Designing a minibinder against a DUF551 domain

The binder covers a surface of a bacterial DUF551 domain-containing protein made up of an exposed strand, a cluster of hydrophobic side chains and loops rich in acidic residues. Every structure here is computed rather than measured, and every effect on binding reflects how a prediction rated the interface.

Target sequence: MTDWQSMETAPRDGTAIQAEIPGHGSDNIIAWMSGFADINGDDCSCWVFVEDQEPPSCWTDGVCWERNEDGERSVQPTRWKPLN

Starting binder, 93 residues: GPPPPERLRIIVAAGGKPKRVRQPTAETPRVVPLVLSSGRRVLAVVRADEDDPHRLLVDVLVTREEAEEVARRVASRYFDAPPRRVRVEELPR

Predicted structure:
């Protein structure tokens, strides 16, 4: 019985999860951070590393931007499981 | 209550030397996420001045009290010393 779940079921309340990121293994500890306001006050939310780990290079500053520093979509986590 | 945030341009005269990171330019801004000491979560858009790469233009939705913190955090990301000078302007709507 696998403990891995699709990202559609991942908690988006700030609870840390273990996630698989293609090309970056499956030991990644991330959480959903919400409430970042841009200059127009529009809300932005993203997955972000919450442990002292080296993020993928396309996750600018450990954040899974839809448009990263290079204008490209950050590689997305594909599945997750609870910690412990 | 706390004052509402404003659309501010923070003009940062950077101190020290540029760090070995991808620097903002006039044409290529960097988006910097910040969680401020107040708890406010913002995306700052950072450009370099067209004529001086040591002058940063930081567009962000914060209070004027938060602007000094933003300036120091952004300067620290790109330069190895605190800013020499910080000015704040209001962006037009």
């Amino acid at each position: 019985m696998t403990d891995w779940q699709s990202m559609e079921t991942a908690p988006r309340d700030g609870t840390a999860i273990q996630a698989e990121i293609p090309g970056h293994g499956s030991d990644n500890i991330i959480a959903w951070m919400s409430g970042f306001a841009d200059i127009n006050g529009d809300d932005c939310s993203c997955w972000v590393f919450v442990e002292d780990q080296e993020p993928p290079s396309c996750w600018t500053d450990g954040v899974c931007w839809e448009r990263n520093e290079d204008g490209e979509r950050s590689v997305q986590p594909t599945r997750w499981k609870p910690l412990n | 209550g706390p004052p509402p945030p404003e659309r501010l341009r923070i003009i940062v005269a950077a101190g020290g030397k540029p760090k070995r990171v991808r620097q903002p330019t006039a044409e290529t801004p960097r988006v910097v996420p910040l969680v401020l000491s107040s708890g406010r979560r913002v995306l700052a858009v950072v450009r370099a001045d067209e004529d001086d790469p040591h002058r940063l233009l930081v567009d962000v939705l914060v209070t004027r009290e938060e602007a000094e913190e933003v300036a120091r955090r952004v300067a620290s990301r790109y330069f190895d010393a605190p800013p020499r000078r910080v000015r704040v302007e209001e962006l037009p709507r």

At the start, binder R41 and L43 form backbone hydrogen bonds with target A37, while binder P33, V35 and L43 gather around target F36. Each variant carries replacements in the binder and is compared with the parent sequence, the best design up to that point.

How would you characterise the impact of V32->W + A75->V + R93->H on the bound state?

Result: The predicted bound state is greatly stabilised, and this variant becomes the parent sequence. In binder strand 2, V32 has no lasting target contact, whereas the broad ring of W32 lies against target E69. Helix position 75 and terminal position 93 engage the target neither before nor after. The tryptophan is a plausible contributor, but the replacements are not tested separately.

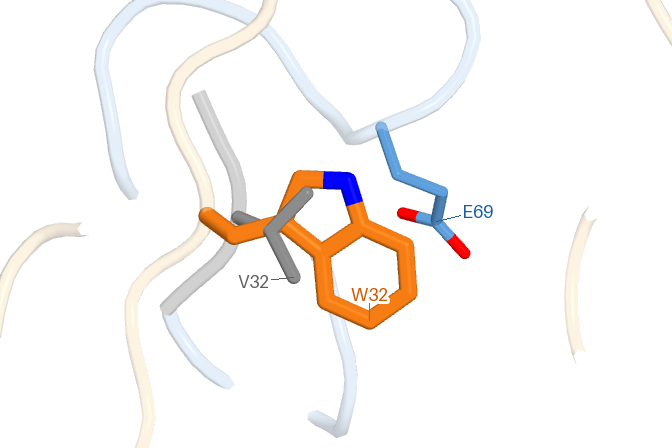
V32->W near target E69, with the old side chain gray, the new one orange and target residues blue. Here and below, any dashes link polar atoms that lie close in one sampled model; the discussion ignores those that don't recur across predictions.

What is your call on D59->F: keep, cut or indifferent?

Result: Cut; predicted binding worsens sharply. Either side chain at this strand 4 position only grazes target I39. The binder settles differently, its L61 meeting I39 and its R7 losing a hydrogen bond to target N40. The bulky ring may disturb the fit indirectly.

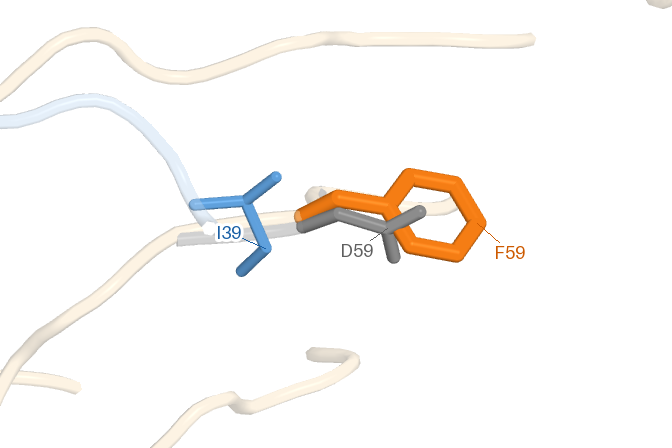
D59->F beside target I39.

Would ordering L61->F give you a better binder?

Result: No, a much worse binder is predicted. Binder L61, in strand 4, lightly brushes target A37, D38, I39 and G41. With phenylalanine, the complex cannot be modelled reliably, so its contacts are unknown. There may be too little room for a ring.

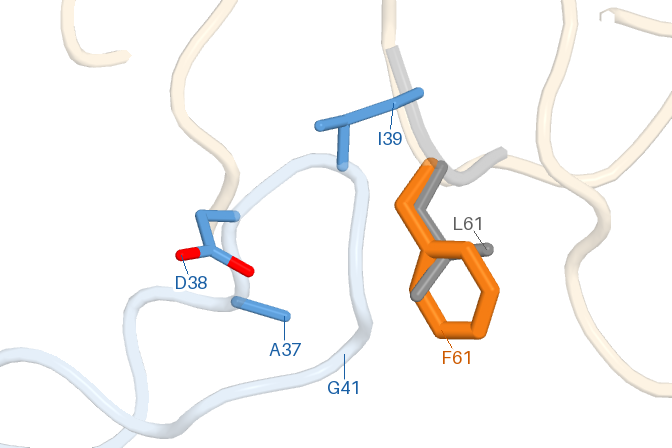
L61->F with target A37, D38, I39 and G41.

What does R73->K do to the bound state?

Result: The modelled bound state is strongly destabilised. R73, in the binder's helix, forms a salt bridge with target D61. Lysine keeps the charge but holds no target contact, and binder L61 moves against target I39. The lost bridge may contribute, though one comparison cannot establish that.

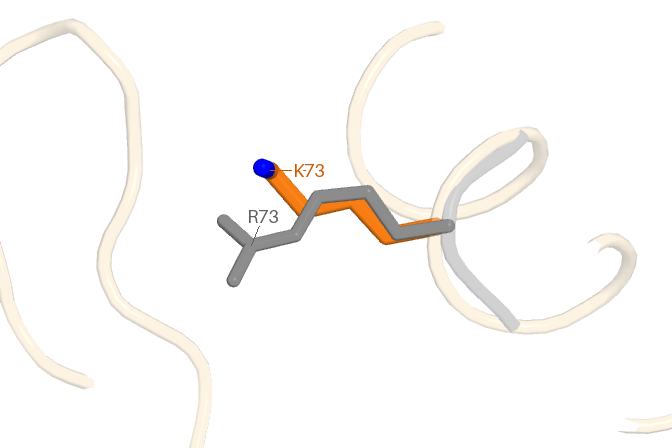
R73->K, with no target residue near enough to be drawn.

Should R41->K be kept, cut or treated with indifference?

Result: Cut; predicted binding worsens. Binder R41, in strand 3, runs along target M33, G35 and F36 and hydrogen-bonds to the backbones of S34 and A37. Lysine preserves all of this except the M33 contact, which suggests that arginine's longer reach is useful. Elsewhere, binder R30 meets target D61 and binder L61 meets target I39.

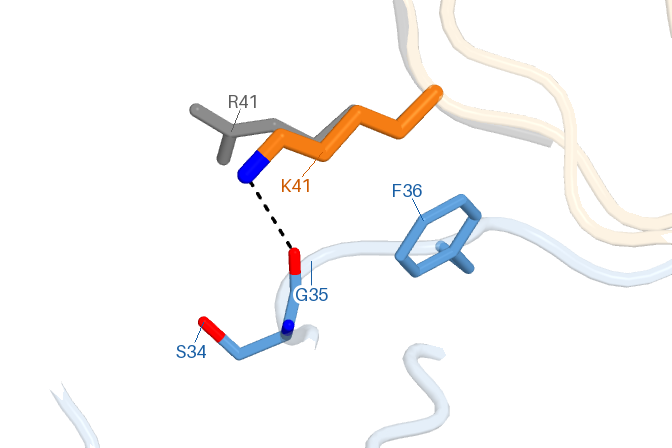
R41->K alongside target S34, G35 and F36.

Would R7->Y improve on the binder you have now?

Result: No, it is expected to bind far less well. Binder R7, in strand 1, rests on target I39 and hydrogen-bonds to its backbone and to N40. The tyrosine variant yields no dependable bound arrangement. A stiff ring probably cannot reproduce arginine's combination of flexibility and hydrogen-bond donors.

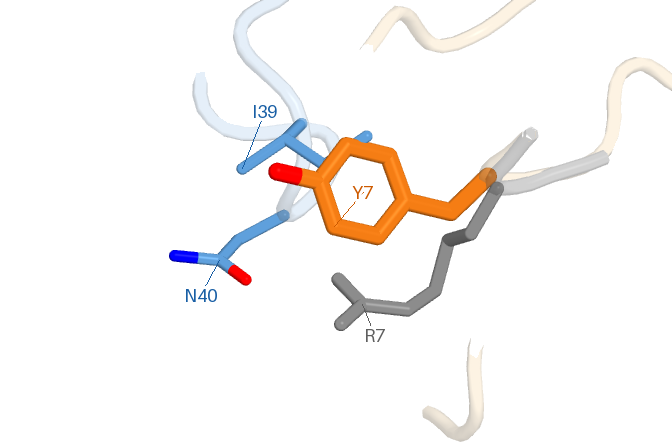
R7->Y near target I39 and N40.

How does V42->H affect the bound state?

Result: The computed bound state is heavily destabilised. Binder V42 makes only glancing contact with target F36 and A37, and with histidine the binder's placement becomes uncertain. Valine favors strands, so a larger, polar residue may unsettle the segment between binder R41 and L43.

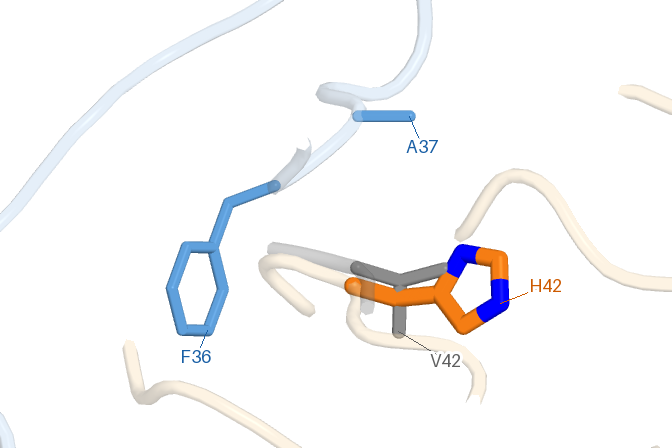
V42->H near target F36 and A37.

Keep, cut or indifferent: where does V21->A + W32->V + R87->F fall?

Result: Cut; predicted binding falls steeply. Binder loop position 21 gives up a faint contact with target D70, position 32 no longer reaches target E69, and position 87, in strand 5, has no stable target contact either way. This fits a useful role for W32 without isolating it.

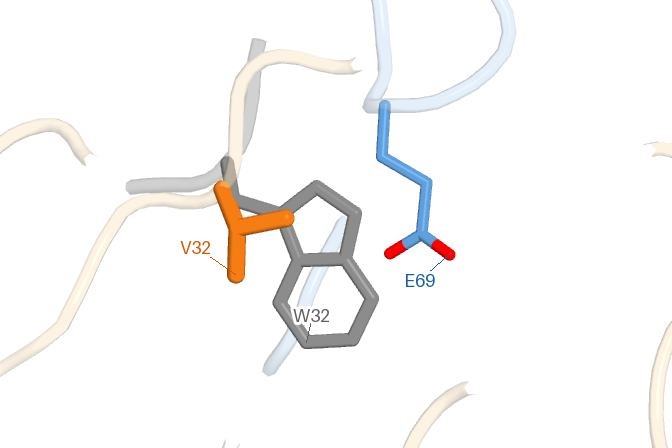
W32->V near target E69.

Would ordering R22->N get you a better binder?

Result: Yes, a better binder is predicted, and N22 joins the parent sequence. In this binder loop, arginine only skims target D70, while asparagine sits against it and hydrogen-bonds to its backbone. A short, well-placed amide apparently serves better here than a long, positive side chain, even beside an acidic residue.

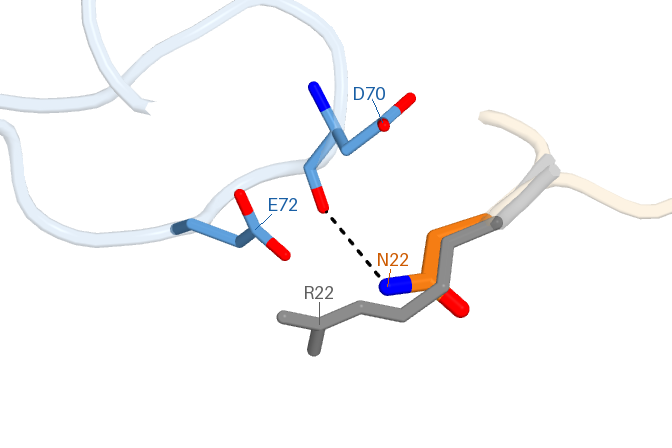
R22->N with target D70 and E72.

How would you describe the bound state after R7->Y + D52->S + D59->E?

Result: It is predicted to be far less stable, and no trustworthy complex emerges. In the parent sequence, R7 holds target I39 and its backbone, D59 brushes I39, and loop residue D52 has no regular target contact. R7->Y is a likely cause, given its earlier effect alone.

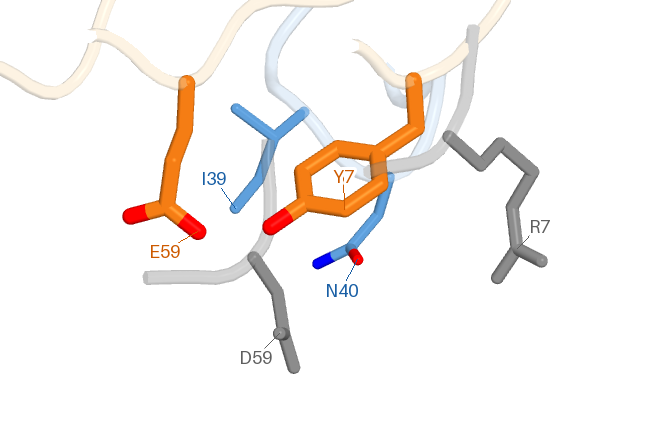
R7->Y + D59->E near target I39 and N40.

What is your verdict on R41->F: keep, cut or indifferent?

Result: Cut; modelled binding is much weaker. Phenylalanine still covers target M33, G35 and F36 and keeps the main-chain bond to A37, but loses the hydrogen bond to the S34 backbone, along with the positive charge. Taken with the lysine variant, this suggests that binder position 41 needs both reach and a donor.

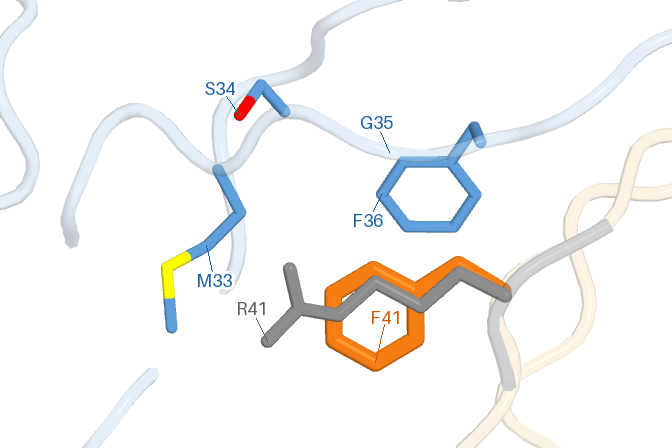
R41->F alongside target M33, S34, G35 and F36.

With N22 in place, would L61->F give you a better binder?

Result: No, the prediction is again a much worse binder. The ring presses on target I39 and G41, which leucine only brushes, but binder N22 loses its bond to the target D70 backbone and binder R30 leaves target G71. Extra bulk here may pry loose another part of the interface.

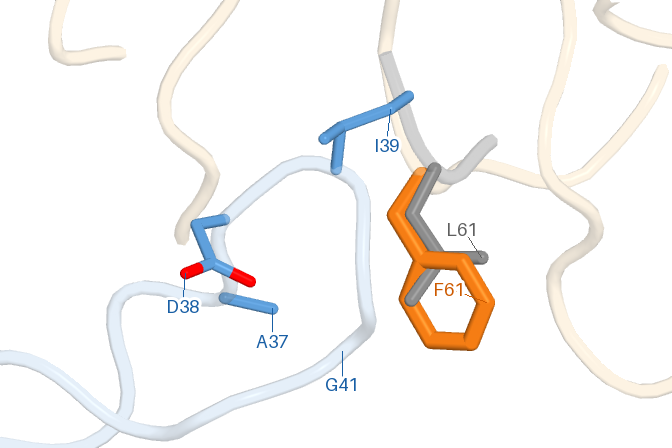
L61->F with target A37, D38, I39 and G41.

What is the impact of L61->Y on the bound state?

Result: The computed bound state is greatly destabilised. Tyrosine likewise turns leucine's light touch into firmer contact with target I39 and G41, and binder N22 again loses its bond to target D70. Ring size, shared by both aromatic replacements, is the likely difficulty.

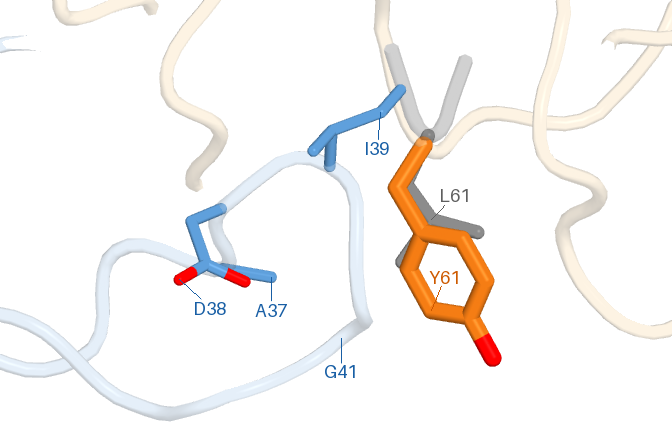
L61->Y with target A37, D38, I39 and G41.

Would you keep, cut or be indifferent to R41->D + L43->P + L61->E?

Result: Cut; predicted binding drops severely, leaving no credible model of the complex. In the parent sequence, R41 and L43 pair with target A37, and L43 nestles among target F36, D38, C44 and W65. Proline lacks the backbone NH used in strand pairing, and the new acids, including the one replacing lightly engaged L61, could be repelled by an acidic target. Their separate effects are unknown.

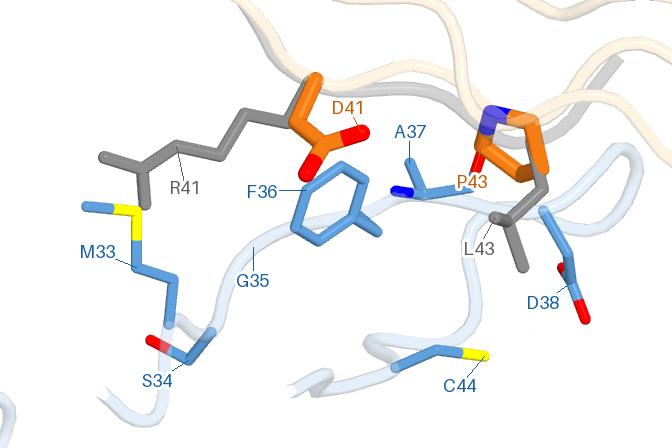
R41->D + L43->P along target M33 to D38 and C44.

Would N22->G + P33->A + V35->N be an upgrade on your current binder?

Result: No, a far worse binder is expected. Glycine gives up target D70. In strand 2, alanine keeps proline's contacts with target F36 and V63 but loses T60 and W65, and polar N35 only grazes F36, which valine covers. The binder repositions: its R30 leaves target D70 and G71, its W32 leaves E69, and its L61 meets I39. Thinner hydrophobic cover and the lost hydrogen bond could both contribute.

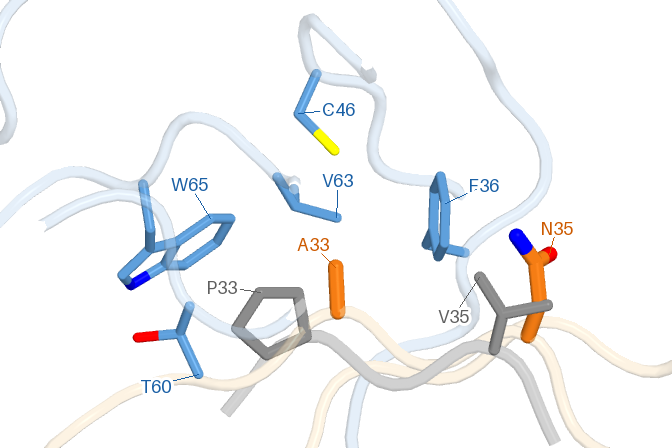
P33->A + V35->N near target F36, T60, V63 and W65.

How does the bound state respond to D59->E alone?

Result: The predicted bound state is essentially unaltered, and the parent sequence stays. Glutamate skims target I39 just as aspartate does. This binder position seems to tolerate a slightly longer acid, unlike the aromatic ring tried earlier.

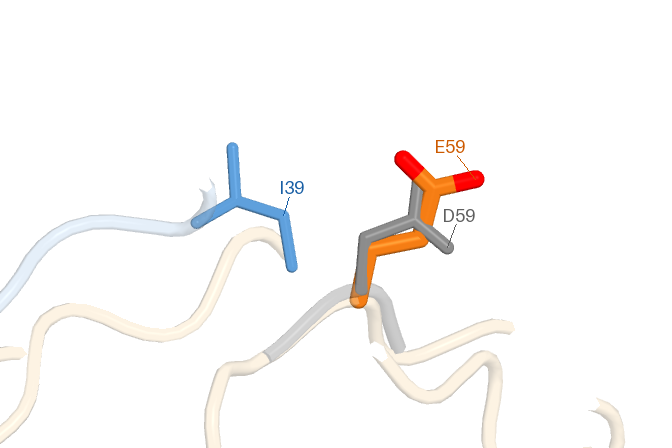
D59->E beside target I39.

With N22 in place, is R73->K a keep, a cut or a matter of indifference?

Result: Indifferent; predicted binding is about flat, and R73 stays. The salt bridge to target D61 disappears as before, yet without the earlier large penalty. The bridge therefore seems dispensable in this background, and the contacts do not explain the difference.

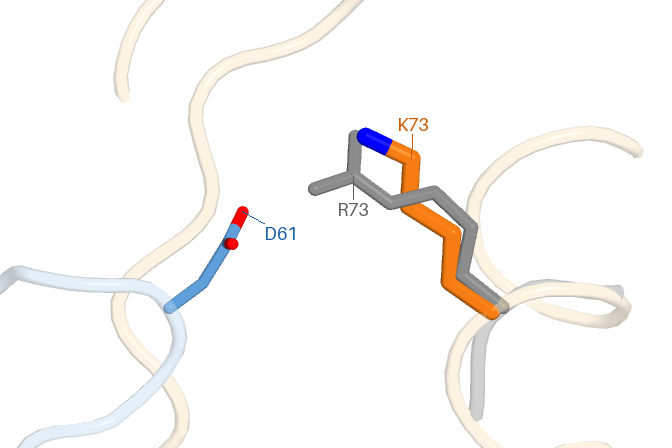
R73->K near target D61.

The best design overall carries R22->N + V32->W + A75->V + R93->H. Its interface is modelled with confidence, and its predicted binding is far better than that of the start.

Final sequence: GPPPPERLRIIVAAGGKPKRVNQPTAETPRVWPLVLSSGRRVLAVVRADEDDPHRLLVDVLVTREEAEEVARRVVSRYFDAPPRRVRVEELPH

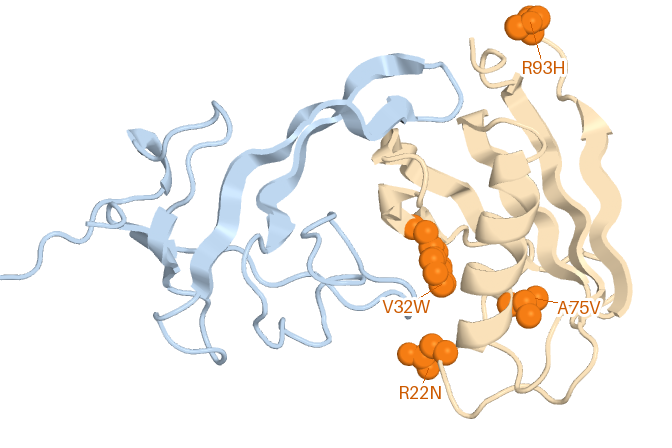
The final complex, with the target pale blue, the binder pale orange and side chains that differ from the start shown as orange spheres.

For this target, the predictions favor a binder strand that pairs with target A37. On that strand they favor arginine at 41, reaching both target M33 and the S34 backbone, and valine at 42. Nonpolar binder P33, V35 and L43 cover the patch around target F36 and W65, though they are changed only in combinations. Binder R7 holds the target I39 loop.

At the target's E69 to G71 loop, the predictions favor asparagine at binder 22, bonded to the D70 backbone, and probably tryptophan at 32. Binder R30 and Y78 hydrogen-bond to the target E69 backbone, and binder R77 forms salt bridges with E69 and D70, although none is varied. Arginine is the safer choice at binder 73, where its value depends on the background.

The predictions weigh against the aromatic replacements tried at binder 7, 41, 59 and 61, lysine at 41, histidine at 42, and combinations that strip hydrophobic cover or interrupt the paired strand. Added contact at one position is a poor trade when it costs contacts elsewhere.